Fitting an antibody Fv to an acidic surface of galactosyldiacylglycerol synthase

A surface rich in carboxylates is hard to bind, because Asp and Glu side chains give up their water reluctantly. A binder must offer them polar partners while covering whatever nonpolar surface lies between them. The target here, galactosyldiacylglycerol synthase from unclassified Acidobacteriota (possibly a single domain of it), poses this problem across a helix, the loop that follows it and a C-terminal strand.

Target sequence: MIKLYDNENENEVGIISEAQLDVLVEELADESLDEYTYNINPKVISYLEGSGADSDLITLLRRALGSRTSMELRYEPD

Starting Fv: VH: QVQLQESGPGLVKPSETLSLTCTVSGYSDSYLISWNWIRQPFGKGLEWMGYINLKGNTHFNPSLKNRVTISRDTSKNQFSLKLSSVTAADTAVYYCARFHPVLGLDYWGQGTTVTVSS VL: DIQMTQSPSSLSASVGDRVTITCRASQDVGNFLNWYQQKPGKAPKLLIYYASHLASGVPSRFSGSGSGTDYTFTISSLQPEDIATYFCQQSRFSDLTFGGGTKLEIK

A model of the two together, with the target as the first chain:
Amino acid sequence: MIKLYDNENENEVGIISEAQLDVLVEELADESLDEYTYNINPKVISYLEGSGADSDLITLLRRALGSRTSMELRYEPD
Amino acid sequence: QVQLQESGPGLVKPSETLSLTCTVSGYSDSYLISWNWIRQPFGKGLEWMGYINLKGNTHFNPSLKNRVTISRDTSKNQFSLKLSSVTAADTAVYYCARFHPVLGLDYWGQGTTVTVSS
Amino acid sequence: DIQMTQSPSSLSASVGDRVTITCRASQDVGNFLNWYQQKPGKAPKLLIYYASHLASGVPSRFSGSGSGTDYTFTISSLQPEDIATYFCQQSRFSDLTFGGGTKLEIK
């Protein structure tokens, strides 16, 4: 399993599977800040949803973003 | 389980192109994974040469000054290394390896020795 | 370019000794630091990933620690089969950089 963190406040966002992470890596290569860090905004989340990302992942990302216009997430081993 | 095996000529003449192939078995496609070439001159350290991923994106060690090409043949579960304009300094054991961003280089081939000699 | 400085370059120790090898990165690698064992004539084998996590099937006498730029690899009680060269390697940046290696011999 993979831990997701909000890089701006250091809060743990949640635990995701390698399959869920693979969707992020596949769809967000252009949004990557480095090997482990991704910039996420509402358009990115909508794009992922339209590309068939599972609903649990989408819910987790929207909850983490909240009212912000963007967030910076990183992943690391659990 | 993932297995990797290097193949190619063990002897290459100076100024020619070194060409190796890595055959991969026992894996599922993943965008997390990259396929890497690493070399080791006898009695010396390991030098990362570059990778290719599932999307075909490549990244190469800048110190090799664009002499490196890595390509992938998905129909044969193979990826290949070409190193142009070789010299004796390129004599080494060449490894192919899988990189996982969480685990690092978790599966390696057995290595193949390439000698650059007149 | 990130540089990985590994020390010592060679080490001789007796069976049962505690062995410590250090690795220093020229930049913060955020615990994306791995350790490999290479026995003579063999490919490297992953022992430790993410600074301190044991790879599957690795004996508990092997351990890793550290953060930022300074990392340590330890064998708590050296065994005869631990004769090898040990390498650290950073994976924080896409240029996967190895340390120079530490050749470990039994005294």

HC and LC mark the binder's heavy and light chains, which are numbered sequentially rather than by an antibody convention. All structures and effects on binding are computed, not measured, and reflect how a structure prediction model judges the interface.

1. Here is the call for HC L32A: predicted binding is down. HC Leu32, in CDR-H1, rests against Leu21, Asp22 and Val25 of the target helix, and its backbone hydrogen-bonds to that aspartate. The variant cannot be placed reliably, but alanine is probably too short to cover this patch. Leucine stays.

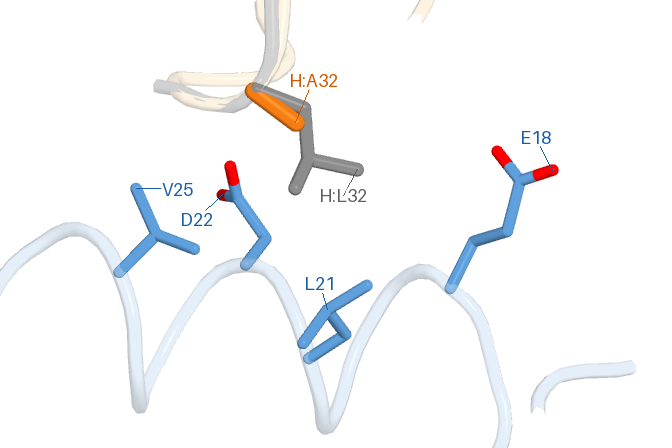
HC L32A is overlaid on the earlier pose, with the old side chain gray, the new one orange, and target Glu18, Leu21, Asp22 and Val25 blue. These views use one predicted model apiece and draw its polar contacts as dashes; the text follows the consensus of the predictions, so the two can differ.

2. Combining HC L32K and P101V with LC Y50L and S91A likely disfavors complex formation, according to the model. Beforehand, the backbones of HC Pro101 and LC Ser91 hydrogen-bond to target Tyr36, while LC Tyr50 bonds to target Glu76. The new contacts are uncertain. Lysine may fit poorly on the nonpolar helix patch despite the acids nearby, though no single mutation can be blamed.

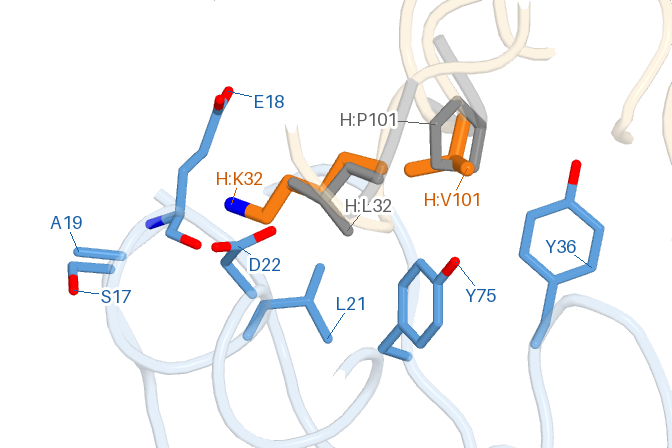
HC L32K and P101V are overlaid on the earlier pose beside target Glu18, Leu21, Asp22, Tyr36 and Tyr75.

3. The modelled interface after HC S30G is plausibly less stable. HC Ser30, in CDR-H1, hydrogen-bonds to target Asp22. Glycine has no hydroxyl and makes a loop more flexible; either could explain the loss, but no dependable structure settles it. The starting design remains the best so far.

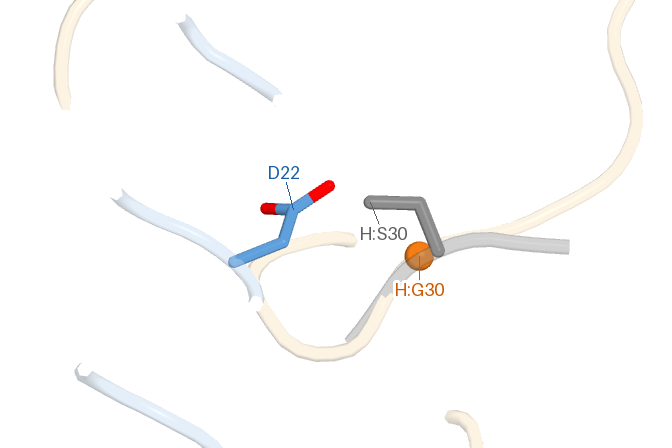
HC S30G is shown with target Asp22.

4. The paired HC S34F and LC Y50W substitutions enhance predicted affinity for the target. HC Ser34, in CDR-H1, has no consistent partner, whereas phenylalanine lies against target Ser32 and Leu33. In CDR-L2, tryptophan gives up the tyrosine's hydrogen bond to target Glu76 but still covers target Glu76 and Pro77. The Fv shifts: HC Tyr51 gains packing and a hydrogen bond at target Leu33, and HC Asn57 meets target Glu31, while HC Pro101 leaves target Tyr36 and LC Arg92 loses its salt bridge to target Asp34. Added nonpolar burial may outweigh these losses, although the two contributions cannot be separated. Both mutations are carried forward.

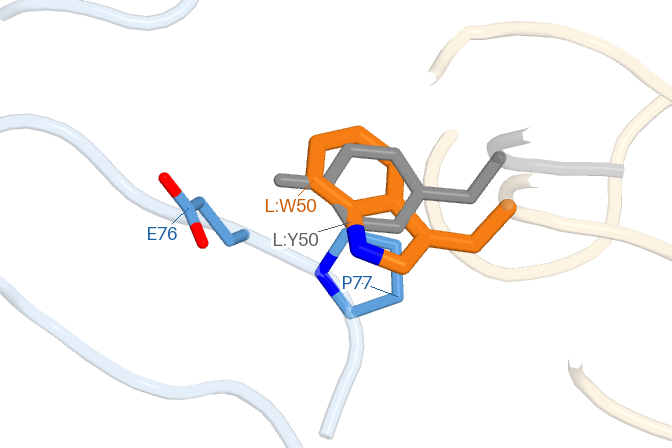
LC Y50W is shown with target Glu76 and Pro77.

5. The variant with HC Y51M, N53H and K55H plus LC W50R, set against the best design so far, is predicted to be a far weaker binder. In CDR-H2, HC Tyr51 bonds to the backbone of target Leu33, HC Asn53 grazes target Glu31, and HC Lys55 forms a salt bridge with that glutamate. The variant's geometry is unresolved, but methionine lacks the hydroxyl, and a mostly neutral histidine would replace lysine's charge poorly.

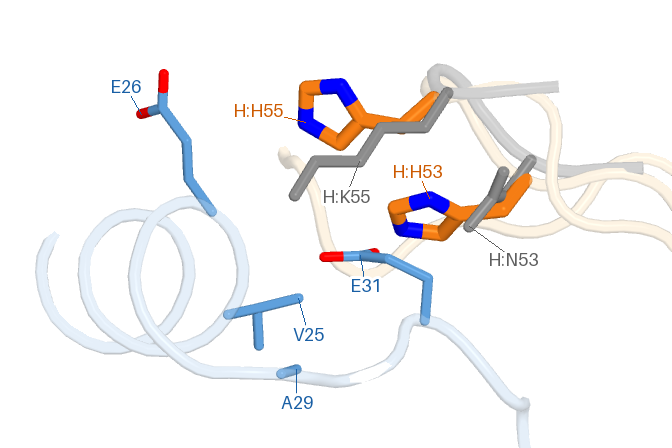
HC K55H and N53H are overlaid on the earlier pose near target Val25, Glu26, Ala29 and Glu31.

6. Note on HC F34I and Y51W with LC S91D and S94T: computed binding goes down sharply. All four positions face the target loop around Leu33, where LC Ser94 of CDR-L3 hydrogen-bonds to target Ser32 and Asp34. No trustworthy arrangement emerges. Reshaped side chains may spoil the fit, and the acidic loop may repel the added aspartate.

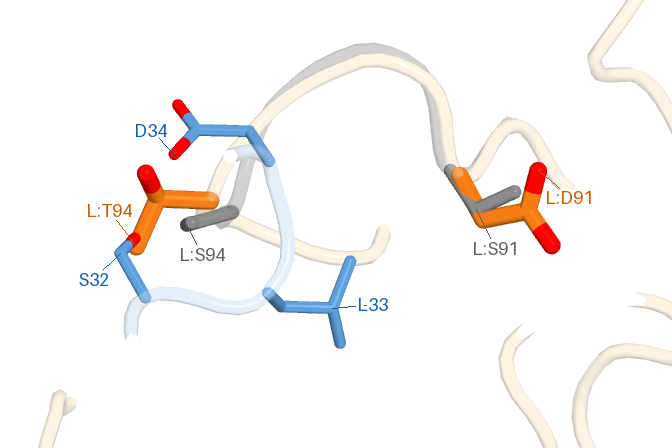
LC S94T and S91D are overlaid on the earlier pose near target Ser32, Leu33 and Asp34.

7. For HC Y31W, L32Y and Y51R with LC S94F, the call is that predicted binding is down. HC Tyr31 lies along the target helix beside HC Leu32 and hydrogen-bonds to target Glu26. Larger rings could crowd this helix, and phenylalanine cannot reproduce the hydroxyl bonds of LC Ser94. Both explanations are tentative, since the variant has no clear placement.

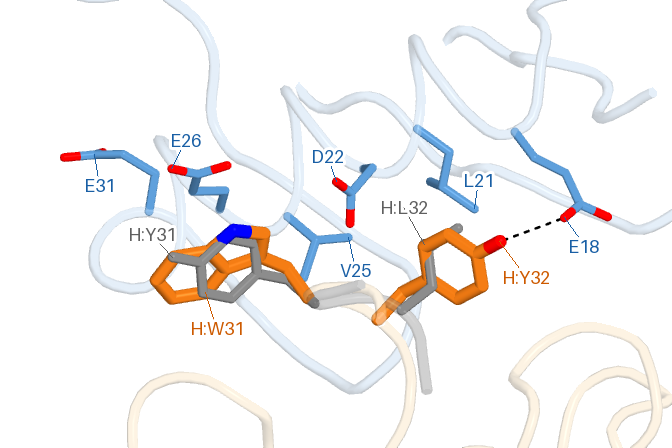
HC Y31W and L32Y are shown with target Glu18, Leu21, Asp22, Val25, Glu26 and Glu31.

8. HC H100N together with LC R92H is expected to strongly disfavor complex formation. HC His100, in CDR-H3, hydrogen-bonds to target Glu18, and LC Arg92, in CDR-L3, leans on target Tyr36. Both replacements are shorter and may fail to reach, although where they would sit is unknown.

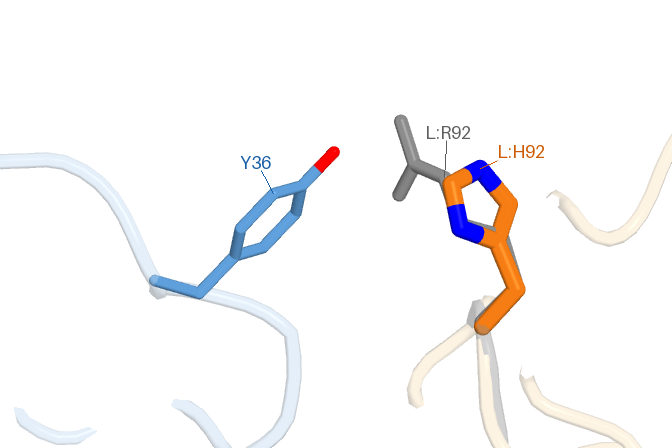
LC R92H is overlaid on the earlier pose beside target Tyr36.

9. After LC W50M, the modelled interface is plausibly much less stable. LC Trp50 covers target Glu76 and Pro77, and with methionine the model finds no convincing complex. Because this mutation stands alone, the loss belongs to this position. Aromatic faces pack well against proline rings, and a flexible thioether is probably a poor substitute.

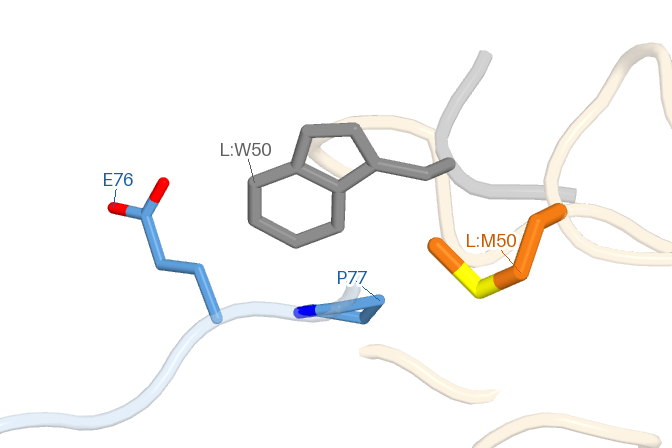
LC W50M is shown with target Glu76 and Pro77.

10. The HC Y31S and L32M and LC F93S and L96F substitutions greatly reduce predicted affinity. The original HC pair grips the target helix, LC Leu96 touches target Leu33, and LC Phe93 only skims target Asp34. With the new contacts undetermined, loss of the tyrosine ring and crowding at target Leu33 are both possible causes.

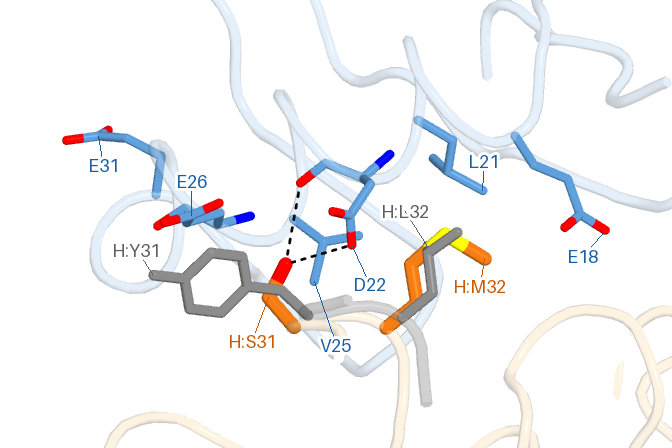
HC L32M and Y31S are shown with target Glu18, Leu21, Asp22, Val25, Glu26 and Glu31.

11. The variant carrying HC K55N with LC R92V, F93H and S94V is computed to bind far more weakly than the best design so far. Asparagine lacks the charge that pairs HC Lys55 with target Glu31, and valine lacks the hydroxyl that LC Ser94 offers target Ser32 and Asp34. The variant's placement is doubtful, but leaving these acids unpartnered may be costly.

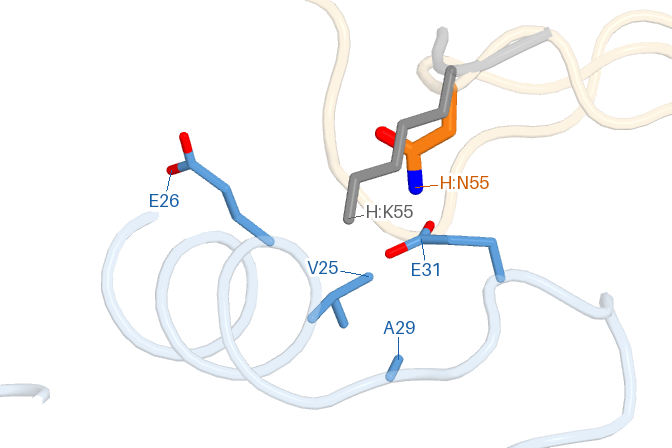
HC K55N is overlaid on the earlier pose near target Val25, Glu26, Ala29 and Glu31.

12. Note on HC F34T with LC S94N: predicted binding falls steeply. Threonine removes the ring lying on target Ser32 and Leu33, whereas asparagine could still hydrogen-bond to that loop. Chemistry thus casts more suspicion on the HC mutation, though this step neither isolates it nor yields a reliable structure.

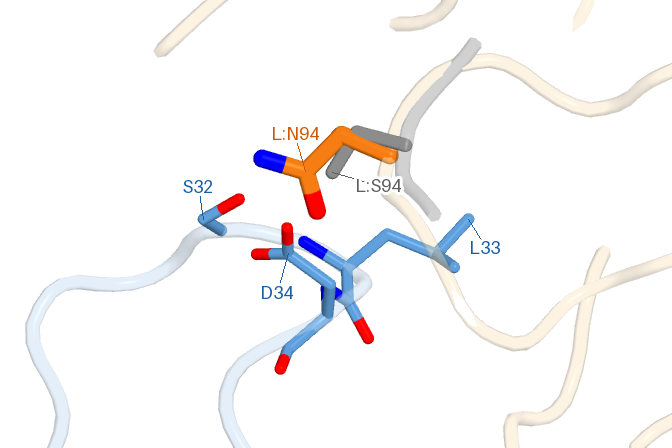
LC S94N is overlaid on the earlier pose near target Ser32, Leu33 and Asp34.

13. Here is the call for HC F34I with LC R92N: computed binding is far down. HC Phe34 on the target loop and LC Arg92 on target Tyr36 both give way to smaller residues, whose contacts cannot be assigned. Every replacement of HC Phe34 so far fares badly, which suggests that the ring matters, although each comes with other mutations. The design from step 4 still stands.

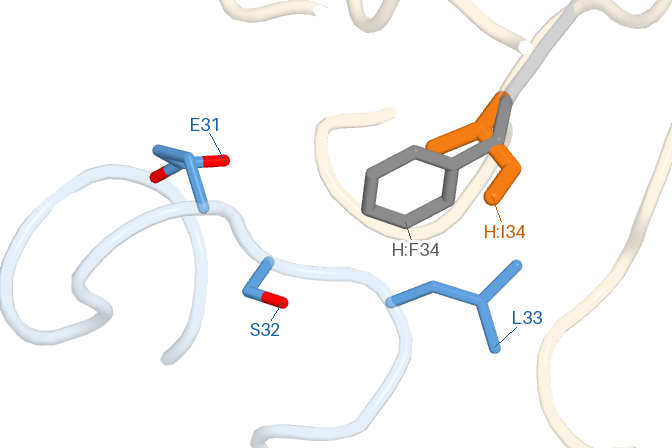
HC F34I is overlaid on the earlier pose near target Glu31, Ser32 and Leu33.

14. HC P101I likely favors complex formation, according to the model. Like proline, isoleucine at this CDR-H3 position rests against target Tyr75. Elsewhere, hydrogen bonds involving backbone are lost between HC Leu32 and target Asp22, HC Lys55 and target Glu26, and LC Ser94 and target Asp34. The contacts therefore do not explain the gain; fuller packing or a less constrained loop might. The mutation is kept.

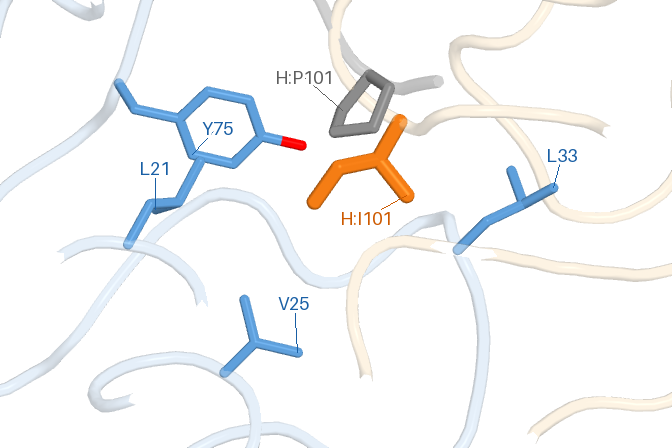
HC P101I is shown with target Leu21, Val25, Leu33 and Tyr75.

15. After HC D29K and N53A with LC G30R and S94N, the modelled interface is plausibly more stable. HC Lys29 just reaches target Asp22, and LC Arg30, in CDR-L1, hydrogen-bonds to target Tyr36 despite the like charge of target Arg74 nearby; neither position has a steady contact beforehand. HC Ala53 settles against target Glu31, which gains hydrogen bonds from the backbones of HC Leu54, Lys55 and Asn57. LC Asn94 keeps serine's bond to target Ser32, packs against target Asp34 instead of bonding to it, and bonds to the backbone of target Leu33. HC Tyr51 loses its own bond to that backbone, and HC Tyr31 stops packing against target Asp22. Added positive charge and a closer CDR-H2 may both help, but the credit is shared. All four mutations are kept.

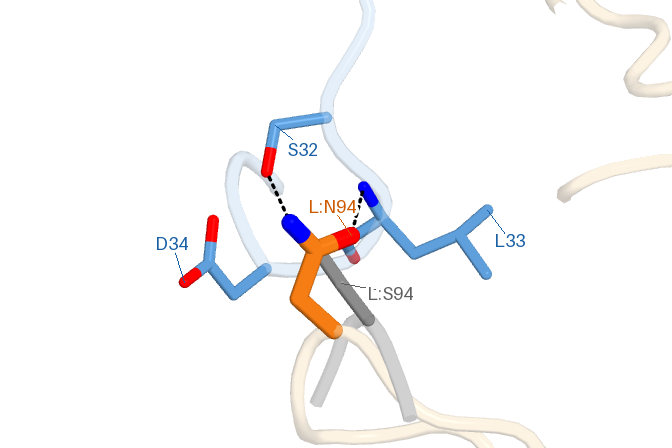
LC S94N is shown with target Ser32, Leu33 and Asp34.

The best design overall carries HC D29K, S34F, N53A and P101I with LC G30R, Y50W and S94N. It is predicted to bind far better than the starting Fv, and its interface is modelled with moderate confidence.

Final Fv: VH: QVQLQESGPGLVKPSETLSLTCTVSGYSKSYLIFWNWIRQPFGKGLEWMGYIALKGNTHFNPSLKNRVTISRDTSKNQFSLKLSSVTAADTAVYYCARFHIVLGLDYWGQGTTVTVSS VL: DIQMTQSPSSLSASVGDRVTITCRASQDVRNFLNWYQQKPGKAPKLLIYWASHLASGVPSRFSGSGSGTDYTFTISSLQPEDIATYFCQQSRFNDLTFGGGTKLEIK

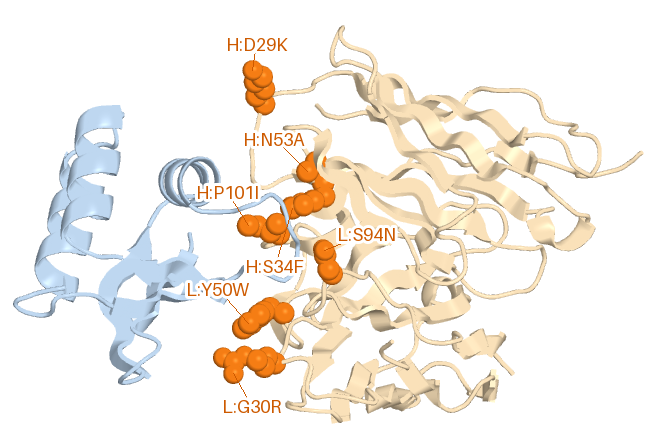
The final complex is shown with the target pale blue, the binder pale orange and side chains that differ from the start as orange spheres.

Against this target, the predictions favor nonpolar packing surrounded by hydrogen-bond donors. On the target helix, that means leucine at HC 32, supported by HC Ser30, Tyr31 and His100 as partners for the acids. On the target loop, it means aromatic rings at HC 34 and 51, a small polar side chain at LC 94, and CDR-H2 backbone groups around target Glu31. On the target strand, it means isoleucine at HC 101 and a broad aromatic ring at LC 50.

The clearest things to avoid, each predicted from a single mutation, are alanine at HC 32, glycine at HC 30 and methionine at LC 50. Less directly, the combined mutations argue against shrinking HC Phe34, replacing HC Lys55 or LC Arg92, or bringing another carboxylate to the acidic loop.